# Side-chain changes in a minibinder against a Plectus sambesii MD-2-related protein

The target is an MD-2-related lipid-recognition domain-containing protein from Plectus sambesii. Its site combines loops, a short stretch of strand and small helices, with many nonpolar side chains. All structures and effects on binding described here are computed, not measured.

Target: MFRLALTAALLAVAYSFPAISKATCAYPNNTDTAINFFNCAPDAIQVQTVTVTDDSGASNYPIDLKKPINLNLKSYDSGADYVADLVNVKLYEFTSGWLDSTCSWHGIPTFGMLDGINGCTFADNCPLNHGDLNLDIKLDLTKYAPILALLAGDKAYEIEVHMLDNNPGSSKEEIACVVTQLRFIK

Starting binder, 70 residues: MDFDFDFDEDDDDKADFNIRMSIILIFSGYKEEGKKKLKKYSDEKLKKIRESFTPEQKEAFDKAIEIIRE

Modelled complex:
């Protein structure tokens, strides 16, 4: 069994280049033309709108990862002031599996490396104060060419973000859960 | 005159993120690119950042190092 499983994995990799003929998945939730987002839990911070622009202020879609990306999240914090937060990120692609042609959200492996990220560094928006909360997040992936390779497909991607309270003495409770589904230019 | 080149390593937060991205790439089949990024940091910086990781993340870090040493 172990040798058969290893052989199957190697053949699947080799097979993917010359014999790929499977149909491209349709874009779910109108992600061919616009971002879809939702709050995934009834947490203290709720996102009300998501706007994406490049540095010129243009709202171009699909999103070009070869340029810095500006996310503006209008939200409301019904909880405390948060001087610090941790961020857990899960990534998915909308694709078919190895063994069937059904399109669904498949996890992109991150090997635990997108858990417990310092949100203040990532978003540069700390502190997160109670009340109306505008999060201006700059994603500059141009210096992280390896991550661009993970997101190279002309398909829908999903980014699931969990924010955790990291105030001194906190129990690391979740304060936000936001899913964004979107399309990148390859 | 450039007197402070020894301080040109990323600060801890930037190093943390870049190290995490490098580990993802090594496991995703981009071994040489990940190796190049990790070699940007001194052994002391790598140990410091690793020490802040969870046990599961430390295991992933150590496995990635094994891969790039082969």
């Amino acid at each position: 069994m172990f040798r058969l499983a290893l052989t199957a994995a190697l053949l699947a990799v080799a097979y993917s280049f010359p014999a790929i003929s499977k149909a491209t998945c349709a874009y779910p939730n109108n992600t061919d033309t616009a971002i879809n987002f939702f709050n995934c839990a009834p947490d203290a911070i709720q996102v009300q709108t998501v706007t994406v622009t490049d540095d010129s202020g243009a709202s171009n879609y699909p999103i070009d990862l070869k340029k810095p990306i500006n996310l503006n999240l209008k939200s409301y914090d019904s909880g405390a002031d948060y001087v610090a937060d941790l961020v857990n990120v899960k990534l998915y692609e909308f694709t078919s599996g190895w063994l069937d042609s059904t399109c669904s959200w498949h996890g992109i492996p991150t090997f635990g490396m997108l858990d417990g990220i310092n949100g203040c560094t990532f978003a540069d928006n700390c502190p997160l104060n109670h009340g109306d909360l505008n999060l201006d997040i700059k994603l500059d992936l141009t210096k992280y060419a390896p991550i661009l390779a993970l997101l190279a497909g002309d398909k829908a991607y999903e980014i699931e973000v969990h924010m955790l309270d990291n105030n001194p003495g906190s129990s690391k409770e979740e304060i936000a859960c936001v899913v964004t589904q979107l399309r990148f230019i390859k | 005159m450039d007197f402070d080149f020894d301080f040109d390593e990323d600060d801890d937060d930037k190093a943390d993120f870049n190290i995490r991205m490098s580990i993802i790439l090594i496991f995703s089949g981009y071994k040489e690119e990940g190796k190049k990024k990790l070699k940007k940091y001194s052994d002391e910086k790598l140990k410091k950042i690793r020490e802040s990781f969870t046990p599961e993340q430390k295991e992933a870090f150590d496995k990635a190092i094994e891969i790039i040493r082969e």

The binder's helix 1 lies along target residues 110–122 and 144–147, with support from helices 2 and 4. Each variant is made from the best design so far, the parent, and compared with it. Changes always refer to the binder.

## I23Y and E33W

The I23Y/E33W variant should bind far less tightly than the parent. In the parent, helix 1's I23 rests on target M113, and helix 2's E33 grazes target P146. Two large aromatics may crowd these spots, but the variant cannot be reliably placed on the target.

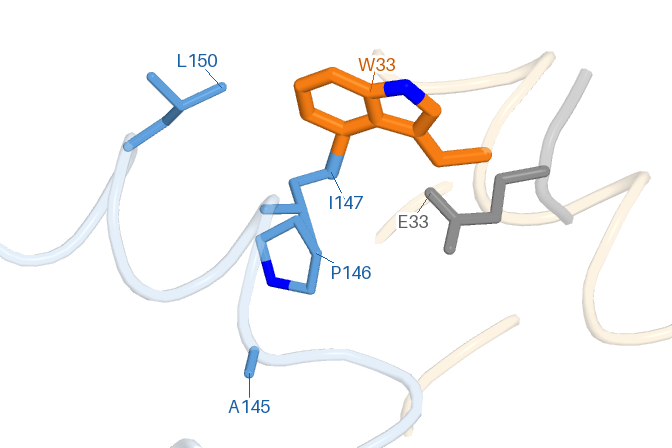
E33W near target P146 and I147, with the old side chain gray, the new one orange and target residues blue. Here and below, any dashes link polar atoms that lie close in one sampled model; the text follows the consensus of the predictions, so the two can differ.

## F17V and F27Y

Where F17V and F27Y are made in helix 1, predicted affinity slips. F17 lies against target F122 and Y144, whereas the smaller valine meets target L4 in a shifted pose. Y27 keeps the contact with target F111, but binder K37 loses its hydrogen bond to the target's K143 backbone. Removing the ring at 17 plausibly loosens this end of the helix.

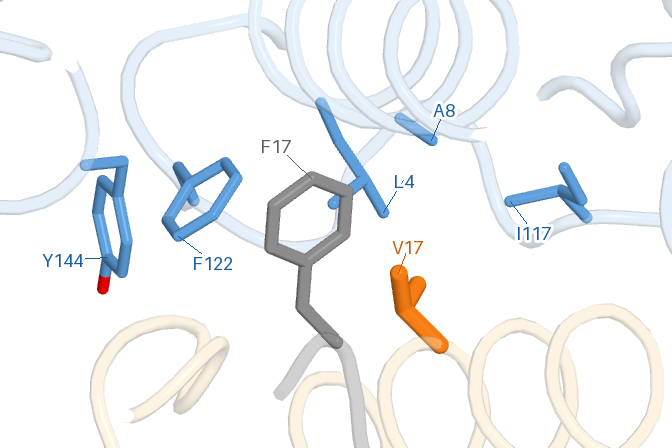
F17V with target L4, F122 and Y144.

## F27Y and E33N

Variant F27Y/E33N is predicted to be affinity-lowering. Y27 stays on target F111, and N33 sits more firmly against target P146 than glutamate does. Elsewhere, binder R20 loses its hydrogen bond to the target's G116 backbone, and binder M21 leaves target I147, possibly outweighing the local gain.

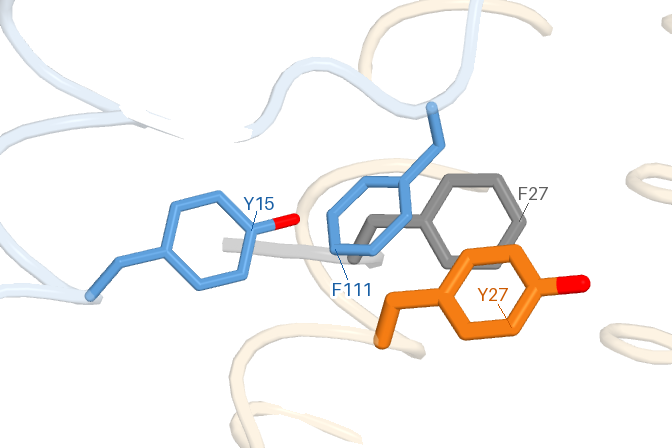
F27Y with target Y15 and F111.

## K14F, N18D and E33K

The K14F/N18D/E33K variant should bind less tightly than the parent. In helix 1, K14 has no lasting target contact and F14 only brushes target Y144, as do both N18 and D18. K33 settles against target P146, while binder R20 again loses target G116. The changes add little contact and make the binder's helix 1 more negative.

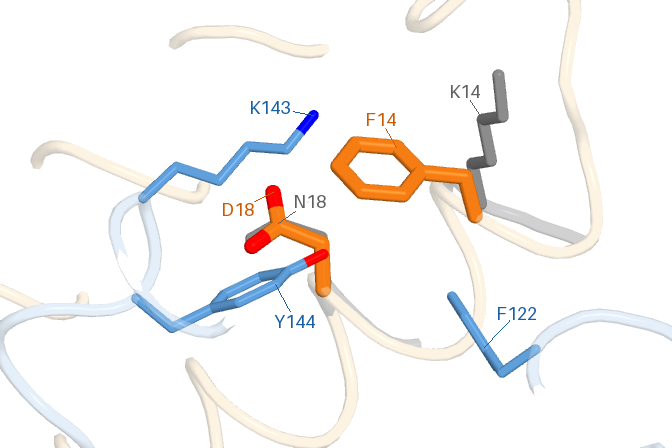
N18D and K14F with target F122, K143 and Y144.

## F27Y and E33Q

With F27Y and E33Q, computed affinity falls. Y27 still meets target F111, but Q33 gives up glutamate's faint contact with target P146. The bond from binder R20 to target G116 also disappears.

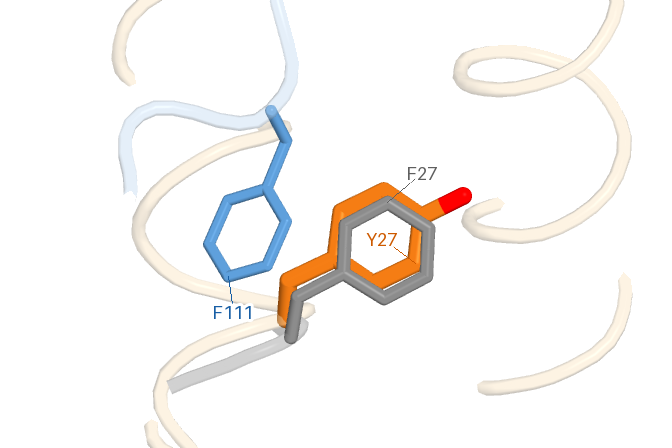
F27Y beside target F111.

## R20K, L25V and Y30W

Variant R20K/L25V/Y30W is modelled as strongly affinity-lowering, with no dependable bound arrangement. The parent's R20 hydrogen-bonds to the backbone of target M113, D115 and G116, a network that lysine's single amino group is unlikely to reproduce. Valine also shortens L25, which covers target P146, and tryptophan enlarges loop residue Y30, which skims target A149.

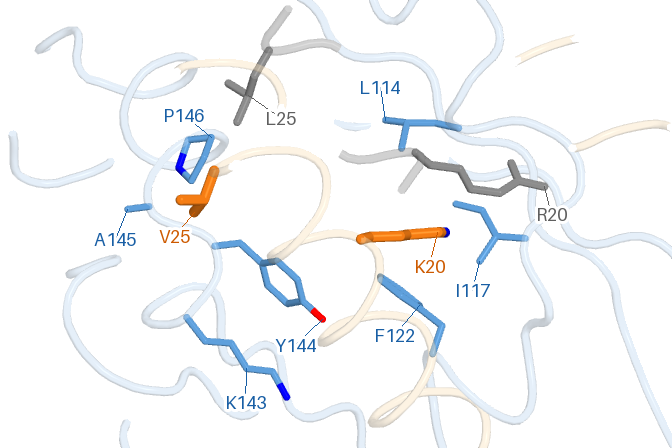
R20K and L25V, laid onto the parent's pose, with target L114, I117 and P146.

## I23N, L25E and K37L

The I23N/L25E/K37L variant should bind much less tightly than the parent, and its position is uncertain. Polar groups replace the nonpolar contacts of I23 with target M113 and L25 with target P146, where burying them would probably be costly. Leucine at 37, in helix 2, also cannot make lysine's bond to target K143.

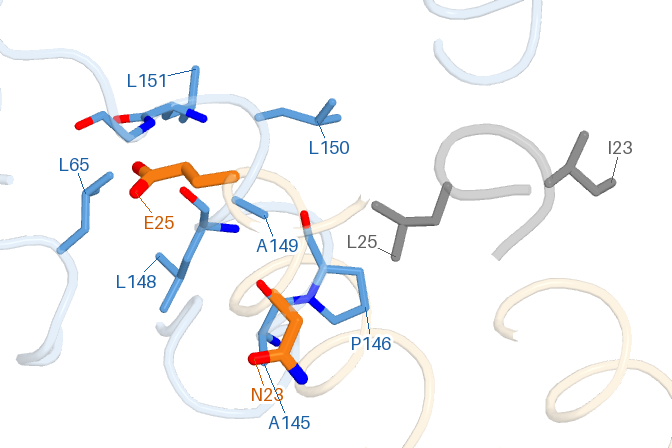
L25E and I23N, laid onto the parent's pose, with target P146, A149 and L150.

## F27Y and F53I

Where F27Y and F53I are made, expected affinity drops. Y27 retains target F111, and neither side chain at binder loop position 53 steadily touches the target, so the contacts do not explain the loss. Every F27Y variant so far does worse, suggesting an unwelcome hydroxyl, although that change never appears alone.

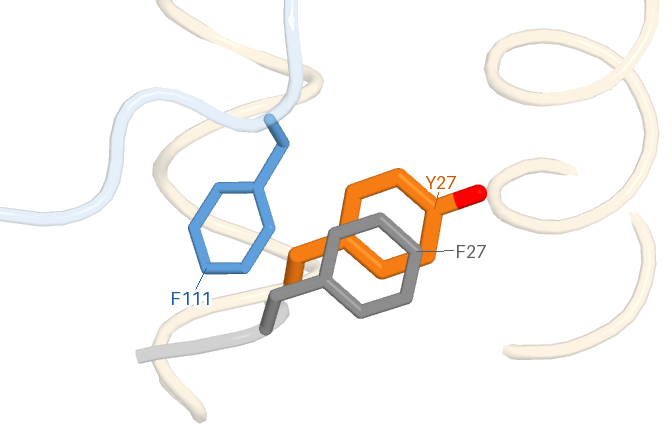
F27Y next to target F111.

## R20Y and F27L

Variant R20Y/F27L is predicted to be sharply affinity-lowering and finds no convincing placement. Tyrosine lacks the guanidinium group with which R20 engages the target backbone, a likely liability. Leucine keeps the side chain facing target F111 nonpolar, and its own effect cannot be separated here.

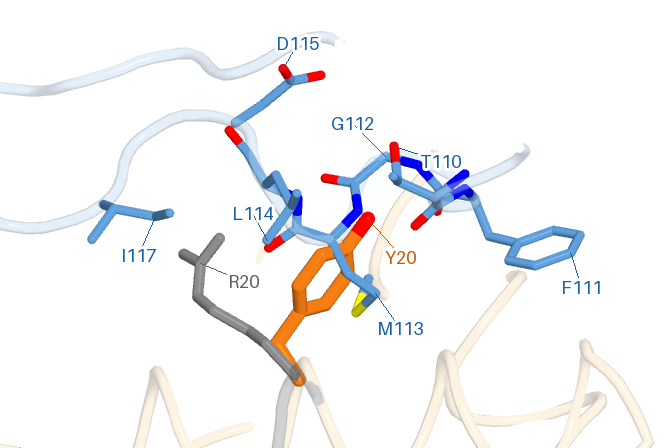
R20Y, laid onto the parent's pose, with target M113, D115 and I117.

## F27D and Q57F

The F27D/Q57F variant should bind far more weakly than the parent. Helix 4's Q57 hydrogen-bonds to the backbone of target G112 and D115, which a phenyl ring cannot do. Aspartate puts a charge where F27 meets target F111. Either could explain why no trustworthy complex emerges.

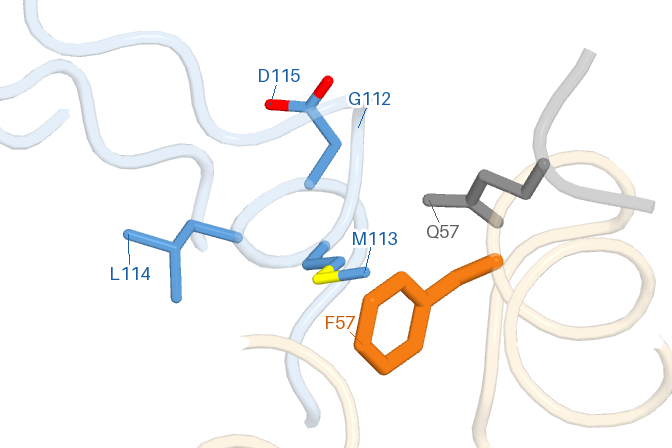
Q57F with target G112, M113 and D115.

## M21A and E33R

With M21A and E33R, predicted affinity plunges and the binding mode is unresolved. Helix 1's M21 lies against target Y144 and I147, and alanine probably leaves a gap there. Arginine meanwhile reverses the binder's charge beside target P146.

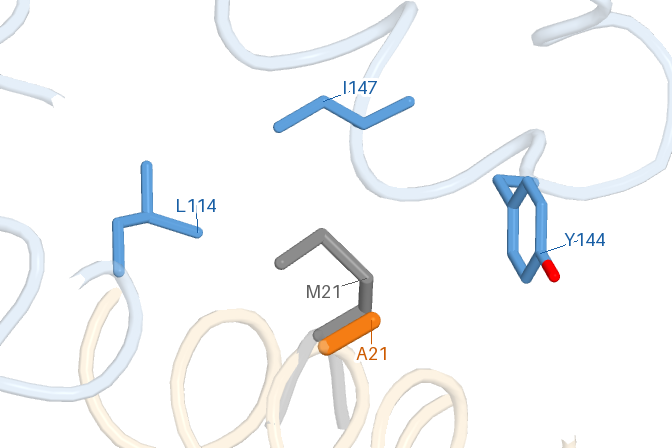
M21A, laid onto the parent's pose, with target L114, Y144 and I147.

## N18Y, I24T and Q57I

Variant N18Y/I24T/Q57I is computed to be strongly affinity-lowering, without a reliable pose. Helix 1's I24 nestles among target T110, M113 and L114, where threonine offers less nonpolar surface. Isoleucine cannot supply Q57's hydrogen bonds, and tyrosine adds bulk near target Y144. Their separate costs are unknown.

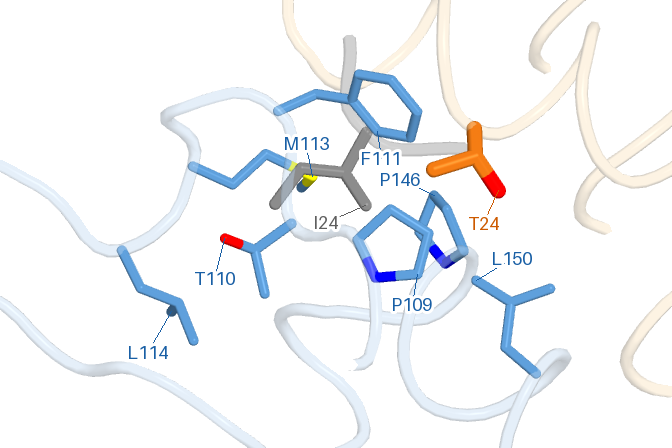
I24T with target T110, M113 and L114.

## L25M and S28W

The L25M/S28W variant should bind more tightly than the parent. In helix 1, flexible M25 extends leucine's contact with target P146 to Y144 and I147. S28 only grazes target F111 and L150, whereas W28 lies against I108, F111, I147 and L150 and hydrogen-bonds to the P109 backbone. The pair appears to fill an underused nonpolar surface.

Binder F53 also gains target M113. Binder R20 loses its bond to target G116, so that bond is not required for a predicted gain. Both changes are carried forward.

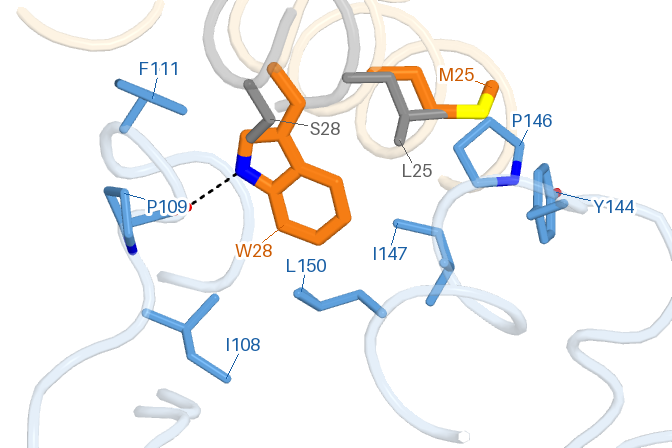
S28W and L25M with target I108, P109, F111, P146, I147 and L150.

## R20F and E33G

Where R20F and E33G are made, modelled affinity falls steeply and no credible pose remains. Phenylalanine cannot keep R20's bonds to target M113 and D115. Glycine removes the side chain that now rests on target P146 and may destabilize the binder's helix 2.

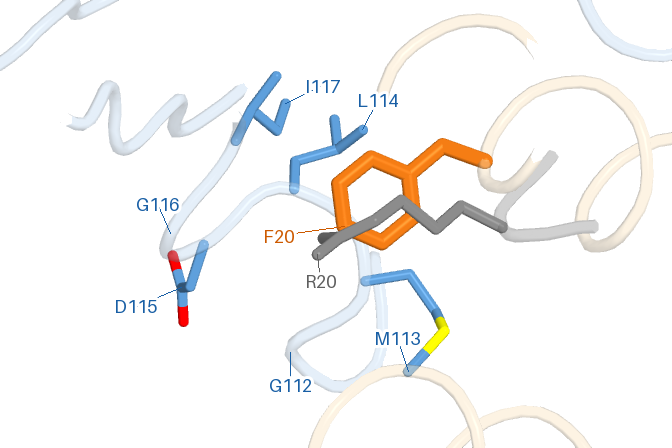
R20F, laid onto the parent's pose, with target M113, D115 and G116.

## Y30L and Q57H

Variant Y30L/Q57H is predicted to be heavily affinity-lowering, with its placement in doubt. In this parent, Y30 leans on target P146, which leucine may cover less well. Histidine can form hydrogen bonds, but its ring may not match glutamine's reach to target G112 and D115.

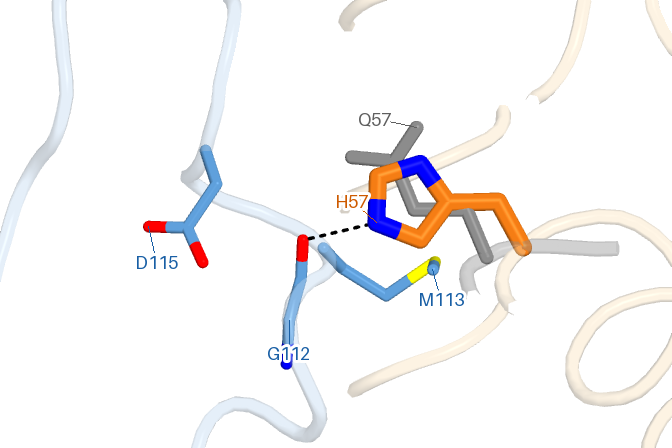
Q57H with target G112, M113 and D115.

## K37L and A60F

The K37L/A60F variant should bind more tightly than the parent. L37 gives up lysine's bond to the target's K143 backbone but stays against target Y144. In helix 4, A60 scarcely reaches target F111 and M113, whereas F60 sits against F111. Added nonpolar contact seems to outweigh the lost bond, which suggests that the earlier K37L variant suffered mainly from its other changes. K37L and A60F both join the parent.

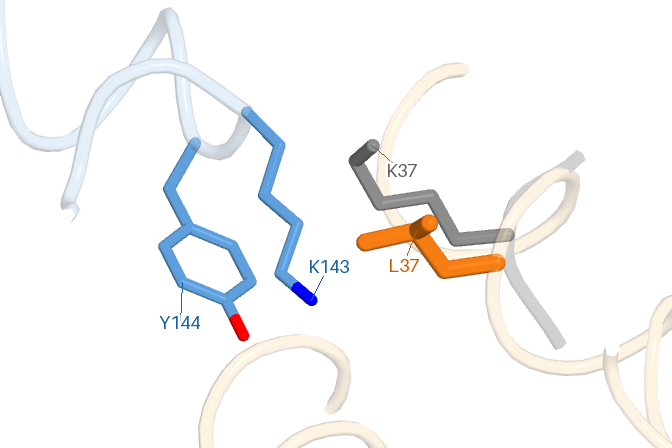
K37L with target K143 and Y144.

## S22T, F27L and F60W

With S22T, F27L and F60W, predicted affinity climbs. In helix 1, T22 brushes target Y144, where serine has no steady contact. L27 maintains the contact with target F111, while W60 keeps F111 and adds target A5. Binder R20 regains its bond to target G116. A smaller residue at 27 may leave room for the larger ring at 60, though no change is isolated. All three are kept.

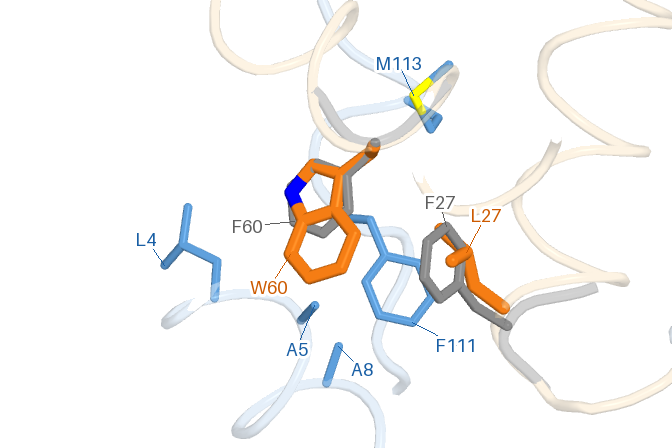
F60W and F27L with target A5, F111 and M113, the parent laid onto the new pose.

## The final design

This last variant is the best overall, carrying S22T, L25M, F27L, S28W, K37L and A60W. It is predicted to bind far more tightly than the starting design, with a confidently modelled interface.

Final binder: MDFDFDFDEDDDDKADFNIRMTIIMILWGYKEEGKKLLKKYSDEKLKKIRESFTPEQKEWFDKAIEIIRE

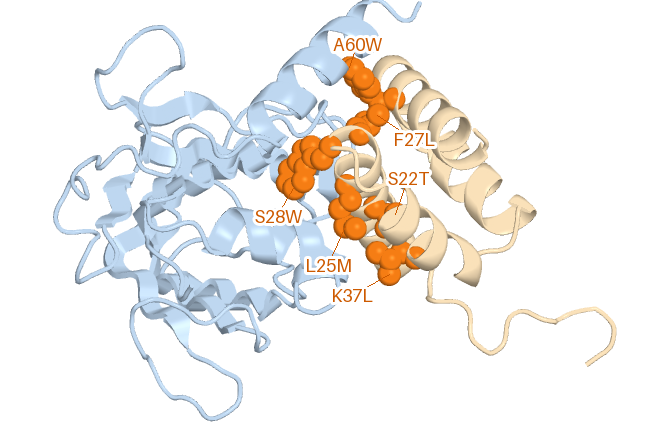
The final complex, with the target pale blue, the binder pale orange and side chains that differ from the start as orange spheres.

## What this target wants

The predictions favor broad nonpolar coverage anchored by hydrogen bonds to the target's backbone. Because changes come in groups, preferences at single positions are inferences.

The favored polar anchors are binder R20 and Q57, which engage the backbone within target G112–G116. Every variant replacing either fares far worse, even with lysine at 20 or histidine at 57.

Around target F111, the models favor tryptophan at binder positions 28 and 60, with leucine at 27. Against target Y144, P146 and I147, they favor methionines at 21 and 25, supported by Y30 and L37. Binder I23 and I24 cover target M113, and binder F17 covers target F122.

The predictions argue against shrinking binder residues 17, 21, 24 or 25, and against polar or charged groups at 23, 24, 25 or 27, including tyrosine at 27. No variant replacing binder E33 improves on its parent. The modelled gains come mainly with larger nonpolar side chains where small ones, at 28 and 60, fall short of the target.